A nanobody against a Nocardioides polyketide cyclase

The nanobody covered a surface of the Nocardioides polyketide cyclase made mostly of beta strands, with a few loop residues alongside. Small hydrophobic side chains lay there among charged ones, many of them acidic. All structures and binding effects described here were predicted by computation, and none was measured.

Target sequence: MRTSYSFSASWVTPASMAEVASVVSDLERYPEWWPQVRAVAKIDDDTARVLCRAALPYTLDLVLHAVSREAPVLEVALSGDLDGWVRWTLSEADGGTRTEFEQEVAARGALAAASYVARPLLRWNHDRMMAGCRAGLERRLV

Starting nanobody: QVQLVESGGGLVQVGGSLRLSCVVSGSVDRLVRVGWYRQAPGKRREMVADIYSFGRINYAGSVKGRFTISRDNAKKTSYLQMNNVKPEDTGVYYCRLVSYHNYWGQGTQVTVSS

Backbone model:
């Protein structure tokens, strides 16, 4: 579907599973290490409003819902400018912890309209955001 | 303004069934995430079940297999079907809607008796 997106990424961070899980599960501190996450405001113990901006001049306004915080699988639901989910899967690997990231989302509103004409640009913008995630996670933990 | 009104609570015998409803009114496009929580006297409020717009459903371990959460987006209503109820199911049941804000209903009492 033109407004739906599937993303995946995998990398190894030279840190323990507990250390990686602690950082990834702490949504309120994301702006400290993940530059594209610009602001976080707590709504409840399992819910946060998040503003994200990568390379393109628009800001995503999202609500993140912690569905599961039980390592090795951490699940977050998304609503707002995107609807869907994110899953982090952690496992042991040579040299540290393998982090697998999966995301299935549908764009809403103006972003859905943009998906009909600018889909590759929006996918590129997401790649920029995830590069920031990977680099930020390594800086935080290494 | 958004309001959540629970109904369907009351007295039910052990092993019986009860259906709770939560009607959402006000400026709400759709039910993104709706949950049911309960609080027994002297205890903290705990999650019973929740349902997301994309179909994910979670249940507390203590109610899994006995309770079923559902929703009707056209009626802006969530339901909690409580089957095979137990004394530990006694408490005030609250409906929760999560969007850009966190909304709670005022609660409905469920009392399980033998």
């Amino acid at each position: 579907m033109r407004t739906s997106y599937s993303f995946s990424a995998s990398w190894v961070t030279p840190a323990s599973m507990a250390e990686v899980a602690s950082v990834v599960s702490d949504l309120e501190r994301y702006p400290e290490w993940w530059p594209q996450v610009r602001a976080v405001a707590k709504i409840d113990d399992d819910t946060a409003r998040v503003l994200c901006r990568a390379a393109l001049p628009y800001t995503l306004d999202l609500v993140l819902h912690a569905v599961s915080r039980e390592a090795p699988v951490l699940e977050v639901a998304l609503s707002g400018d995107l609807d869907g989910w994110v899953r982090w899967t952690l496992s042991e690997a040579d040299g540290g912890t393998r982090t697998e990231f999966e995301q299935e989302v549908a764009a809403r509103g103006a972003l859905a309209a943009a998906s009909y004409v600018a889909r590759p640009l929006l996918r590129w913008n997401h790649d920029r955001m995830m590069a920031g995630c990977r680099a930020g996670l390594e800086r935080r933990l290494v | 303004q958004v309001q959540l009104v629970e109904s369907g609570g009351g007295l039910v015998q052990v092993g019986g069934s009860l259906r709770l409803s939560c009607v959402v009114s006000g400026s709400v496009d759709r039910l993104v995430r709706v949950g049911w929580y309960r609080q027994a006297p002297g205890k903290r409020r705990e999650m019973v079940a929740d349902i997301y717009s994309f179909g994910r459903i979670n249940y507390a371990g203590s109610v899994k297999g006995r309770f079923t959460i559902s929703r009707d987006n056209a009626k802006k209503t969530s339901y909690l079907q409580m089957n095979n109820v137990k004394p530990e199911d006694t408490g005030v049941y609250y409906c929760r809607l999560v969007s850009y804000h966190n909304y709670w209903g005022q609660g409905t009492q469920v009392t399980v008796s033998s």

Residues are numbered sequentially along each chain, not by an antibody scheme. Every swap was in the binder, and each step was made on, and compared with, the best design so far, called the current lead.

Step 1 made the CDR1 swap R33F. The starting design had no reliable pose, so the arginine had no known partners. The variant came out behind in the prediction. The phenylalanine could not be placed with confidence either, leaving no contacts to explain the result.

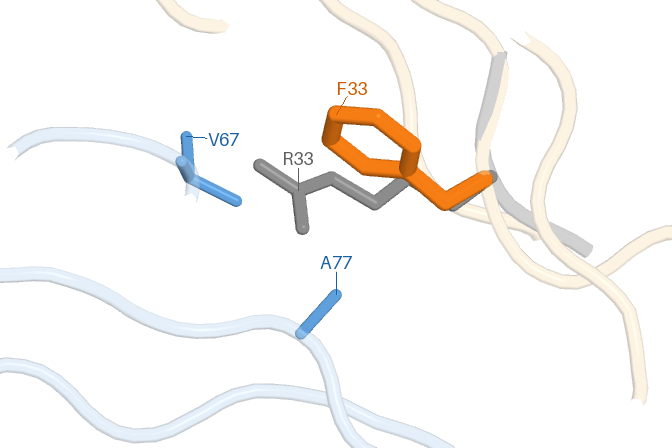
R33F near target V67 and A77, with the old binder laid onto the new pose; the old side chain is gray, the new one orange and the target's residues blue. Dashes in these pictures mark polar contacts in a single prediction; some don't hold up in repeat predictions, and the text doesn't count them.

Step 2 paired F54P in CDR2 with V98T in CDR3, again at positions with no established contacts. The pair was predicted to be deleterious. The pose stayed uncertain, so any cost of losing an aromatic ring or adding a hydroxyl could not be traced.

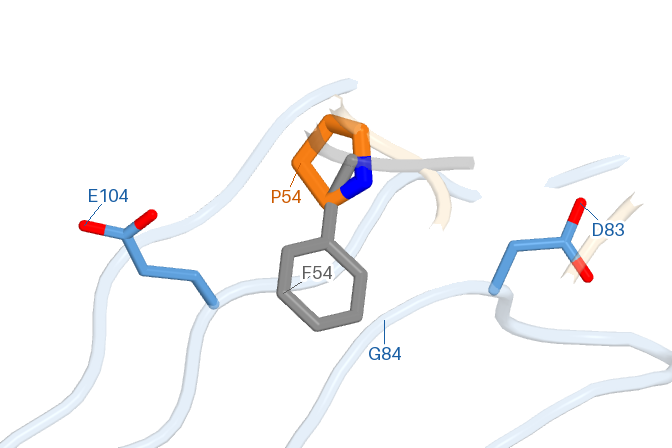
F54P near target D83, G84 and E104, with the old binder laid onto the new pose.

Step 3 combined R33F with S53G in CDR2, where the serine also had no known partners. This design was expected to be a far stronger binder and became the current lead. A confident pose appeared, with F33 against target H65 and A77, and G53 just grazing target G84. Since R33F alone had fallen behind, the glycine seemed to matter, by itself or together with the ring. It may have let CDR2 bend closer to the strands.

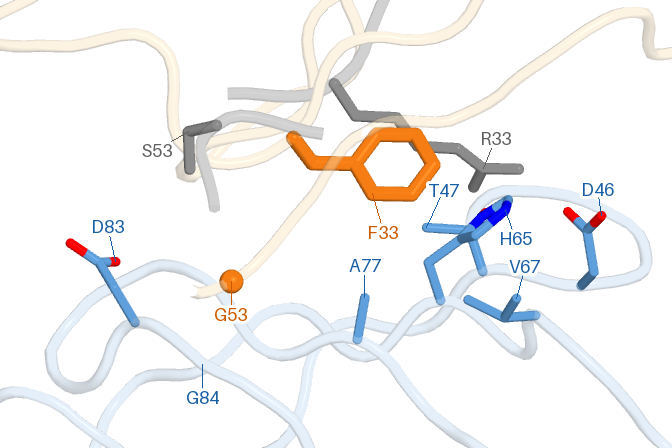
R33F and S53G with target residues including H65, A77 and G84.

Step 4 introduced F33L and Y100R. F33 had rested on target H65 and A77. Y100, in CDR3, had lain against target R49, D61, G80 and D81, with hydrogen bonds to R49 and D81. The prediction put the variant behind. The pose shifted, L33 only brushed target V67 and A77, and R100 scarcely reached target S79. Both aromatic rings probably filled their sites better, and target R49 may have repelled an arginine.

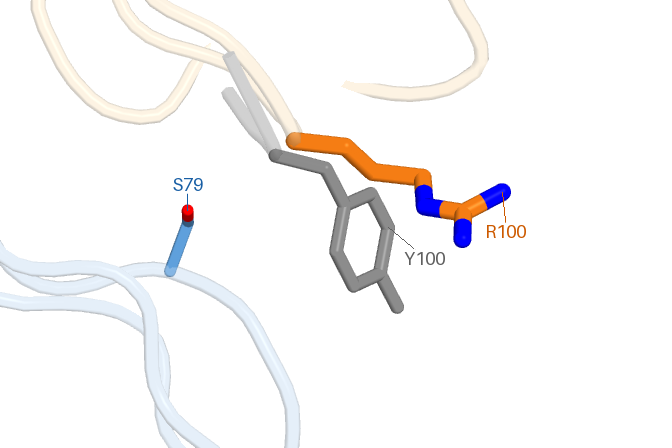
Y100R and target S79, with the old binder laid onto the new pose.

Step 5 tried R56I and V98N. R56, in CDR2, had formed a salt bridge with target E75 and leaned on W85, close to the like-charged R87, while V98 had touched target V63. A weaker binder was expected. I56 kept the W85 contact but could not pair with E75, and N98 hydrogen-bonded to target H65 instead of touching V63. The new bond apparently did not repay the lost salt bridge and hydrophobic contact.

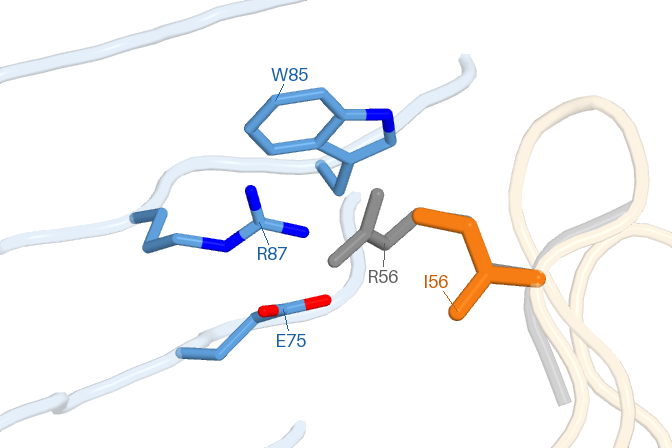
R56I with target E75, W85 and R87.

Step 6 made V98I and S99Y in CDR3. The valine had touched target V63, and the serine's backbone had hydrogen-bonded to target S79. The design came out far ahead in the prediction and took over as the current lead. I98 spanned target V63 and H65, Y99 kept the backbone bond, and binder V32 gained contact with target S79. Fuller hydrophobic packing was a plausible cause, though the two swaps could not be credited separately.

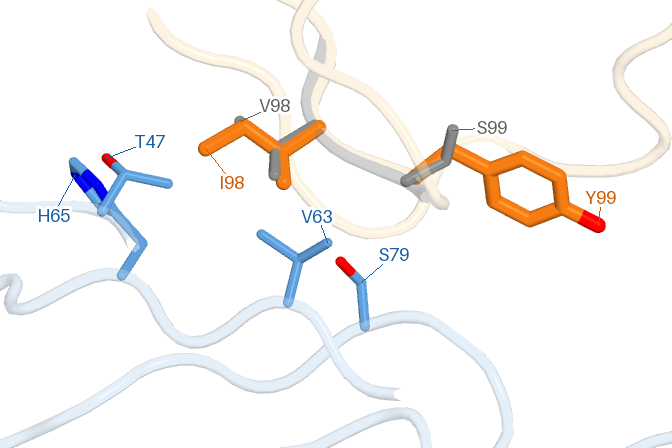
V98I and S99Y with target T47, V63, H65 and S79.

Step 7 added a hydroxyl to two rings through F33Y and F54Y. F33 had covered target H65 and A77, and F54 had nestled among target S4, G84, W85, E104, V105 and A106. The swaps were predicted to be strongly deleterious. No dependable pose remained. One or both sites may have lacked room, or a bonding partner, for a buried hydroxyl.

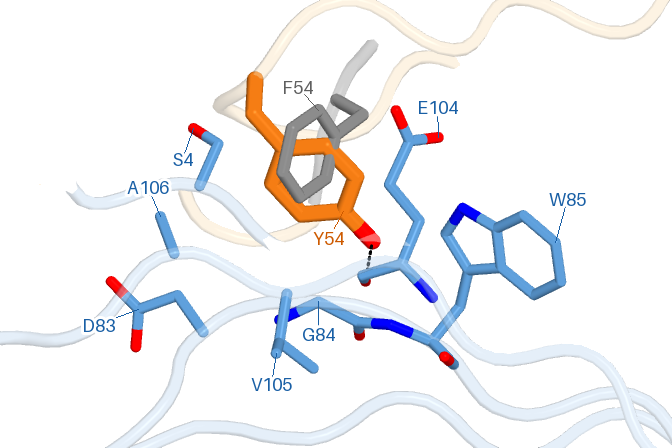
F54Y with target residues including S4, G84, W85 and E104.

Step 8 was the single CDR2 swap N58E, at an asparagine that had hydrogen-bonded to the backbone of target V67. The variant was expected to be a much weaker binder. Its pose became uncertain. Glutamate is longer, cannot donate a hydrogen bond as an amide does, and brings negative charge to an already acidic surface, any of which could have been responsible.

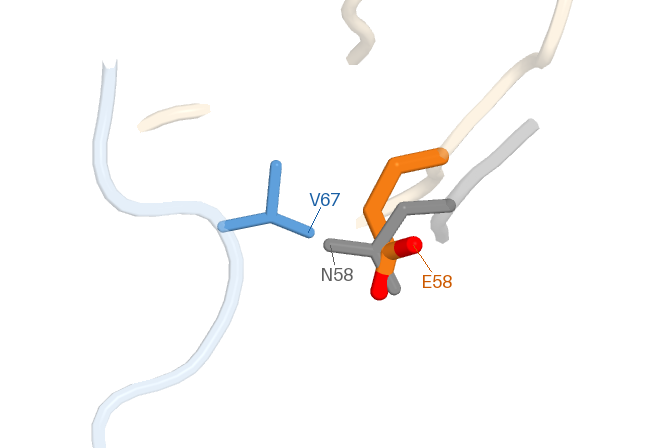
N58E with target V67.

Step 9 made the conservative swaps R56K and I98V. R56 had engaged target E75 and W85, and I98 target V63 and H65. In the prediction this variant fell far behind. Both new residues kept the same partners, but binder F33 lost target A77, and binder F54 lost target S4 and G84. The smaller side chains may have seated the loops slightly differently; the local contacts did not explain so large a drop.

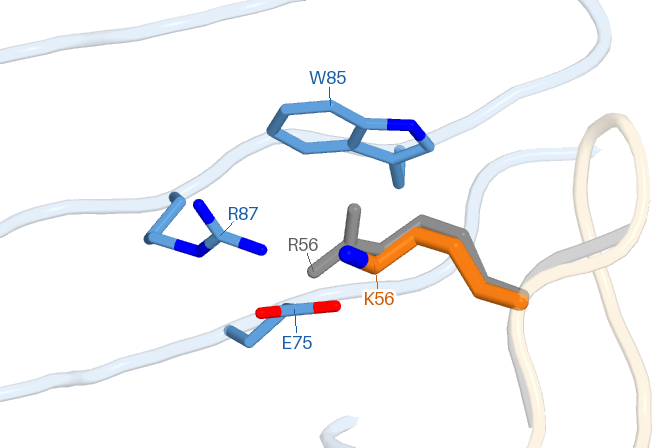
R56K with target E75, W85 and R87.

Step 10 combined R30W in CDR1 with Y99Q. R30 had made a salt bridge with target D83, bonded to the backbone of target G80 and lain against target R108. Y99's backbone had bonded to target S79. The predicted effect was severely deleterious. W30 still touched and hydrogen-bonded to D83, but without charge pairing, and Q99 made only glancing contacts. Binder F54 also lost target S4, G84 and W85, suggesting that the disturbance spread to CDR2.

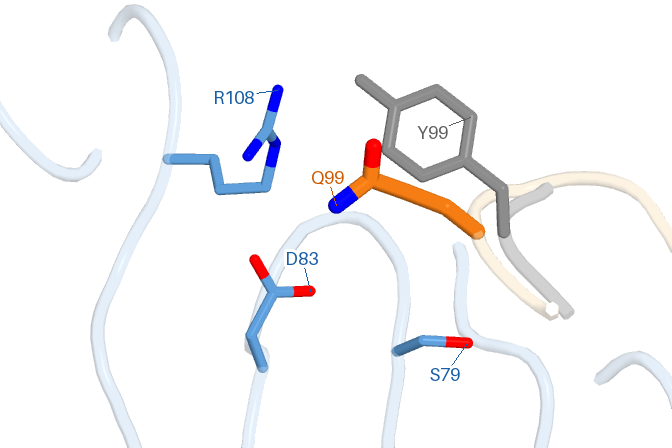
Y99Q with target S79, D83 and R108.

Step 11 changed CDR2 with D50E and R56Y. D50 had only skimmed target V67, whereas R56 had paired with target E75 and rested on W85. The design came out well behind in the prediction. It could no longer be placed reliably. Losing the positive charge beside E75 or crowding V67 with a longer acid were both possible reasons.

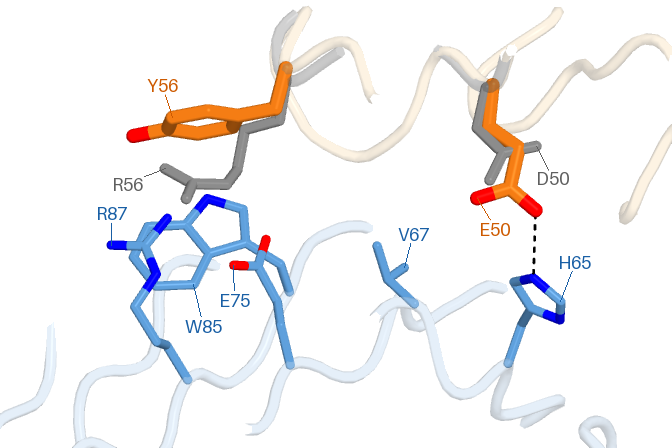
R56Y and D50E with target residues including V67, E75 and W85.

Step 12 joined V32N in CDR1 to R56Y. V32 had sat against target S79 and D83, and R56 against target E75 and W85. Binding was expected to be far weaker. N32 hydrogen-bonded to target S79 and the L78 backbone, and Y56 to target E104, but the salt bridge was gone and binder F54 lost target S4, G84 and W85. Extra hydrogen bonds seemed a poor exchange, perhaps because polar groups must shed water to make them.

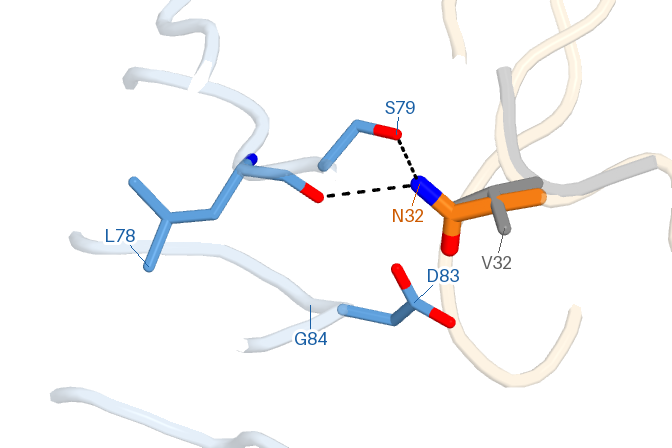
V32N with target L78, S79, D83 and G84.

Step 13 introduced Y52P and I98K. Y52, in CDR2, had stretched across target V67, E75, A77 and W85 and hydrogen-bonded to E75, while I98 had covered target V63 and H65. The prediction placed the pair far behind. No trustworthy pose was found. Proline probably could not fill the tyrosine's broad site, and lysine would have put a charge against V63.

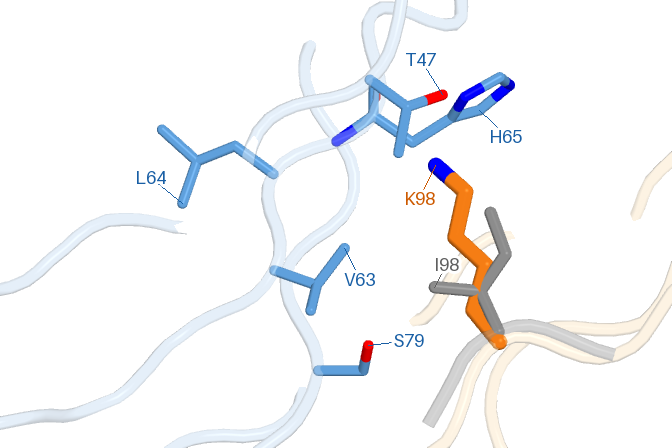
I98K near target V63, H65 and S79, with the variant laid onto the earlier design's pose.

Step 14 tried Y52M and I98L, replacing the same tyrosine by target E75 and W85 and the same isoleucine on target V63 and H65. These swaps were predicted to be highly deleterious. The pose was again uncertain, which suggested that hydrophobicity alone was not enough. Methionine lacks the ring and hydroxyl, and leucine branches at a different carbon.

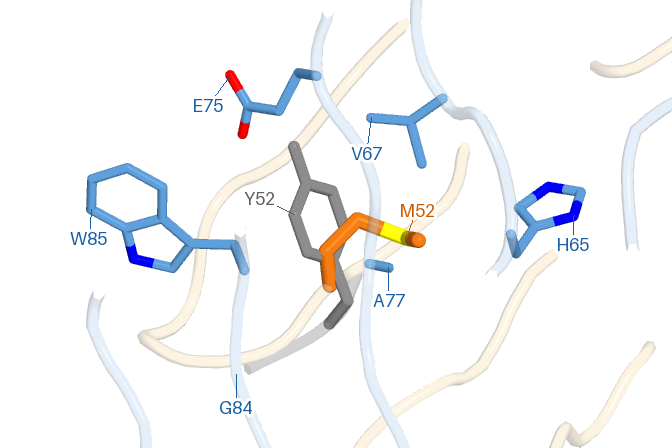
Y52M near target V67, E75, A77 and W85, with the variant laid onto the earlier design's pose.

Step 15 paired R56K with Y100S. R56 had contacted target E75 and W85, and Y100 target R49, D61, G80 and D81. A much weaker binder was expected. K56 kept the salt bridge, but S100 hardly reached target R49 and V63. Serine was probably too small for this site, although R56K may have contributed, since binder F33 and F54 lost the same contacts as in step 9.

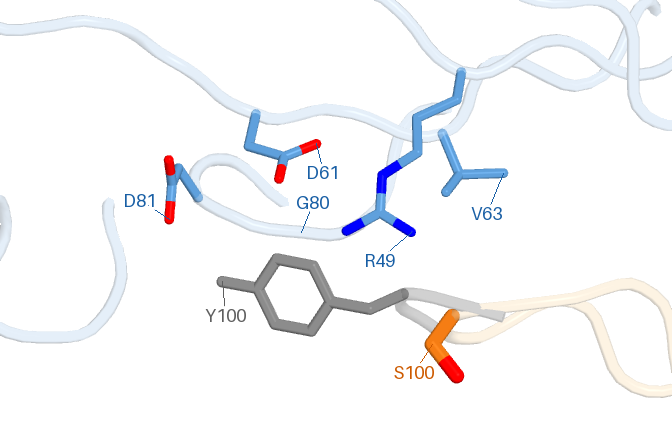
Y100S with target R49, D61, V63, G80 and D81.

Step 16 made V32P alone, where the valine had touched target S79 and D83. The swap was predicted to be beneficial, and the variant became the current lead. P32 kept both partners, and the backbone hydrogen bond to target S79 passed from binder Y99 to I98. Proline may have stiffened CDR1 in a suitable shape while keeping the contact nonpolar.

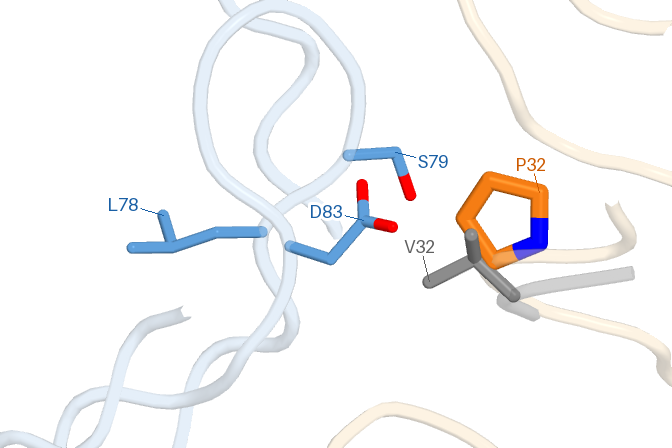
V32P with target L78, S79 and D83.

Step 17 combined R30H with R96Y in CDR3. R30 had formed a salt bridge with target D83 and contacted target G80 and R108. R96 had paired with target D44 and hydrogen-bonded to target T47. The variant came out far behind in the prediction. H30 hydrogen-bonded to D83 and R108, while Y96 merely brushed target H65. The loss of two salt bridges was the likely cost.

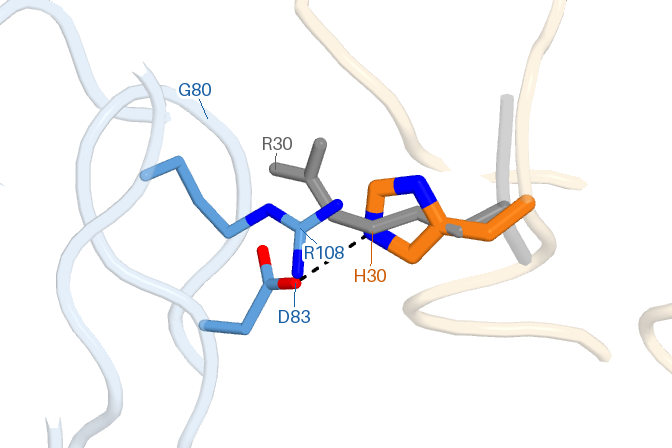
R30H with target G80, D83 and R108.

The best design overall came from step 16 and carried V32P, R33F, S53G, V98I and S99Y. It had a confidently modelled interface and was expected to be a far stronger binder than the start.

Final nanobody: QVQLVESGGGLVQVGGSLRLSCVVSGSVDRLPFVGWYRQAPGKRREMVADIYGFGRINYAGSVKGRFTISRDNAKKTSYLQMNNVKPEDTGVYYCRLIYYHNYWGQGTQVTVSS

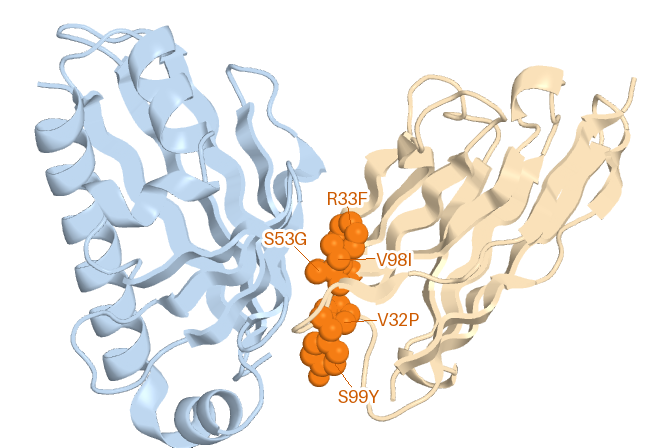
The whole final complex, with the target pale blue, the binder pale orange and the side chains that differ from the start as orange spheres.

The predictions favored a binder that laid closely fitting rings and nonpolar groups across the strands: F33 on target H65 and A77, Y52 on target V67, A77 and W85, F54 between target S4, G84 and E104 to A106, and I98 on target V63 and H65. Binder Y100 supplied both packing and hydrogen bonds around target R49 and D81. Arginines at binder positions 30, 56 and 96 met target D83, E75 and D44, respectively. Proline at 32, glycine at 53 and tyrosine at 99 accompanied predicted gains, possibly by shaping the loops.

The predictions argued against glutamate at binder position 58, replacing those arginines or aromatic residues, adding hydroxyls to F33 and F54 together, and putting polar side chains at 32 or 98. Even conservative swaps fared poorly, but most were tried in pairs, so the needs of individual positions remained inferences.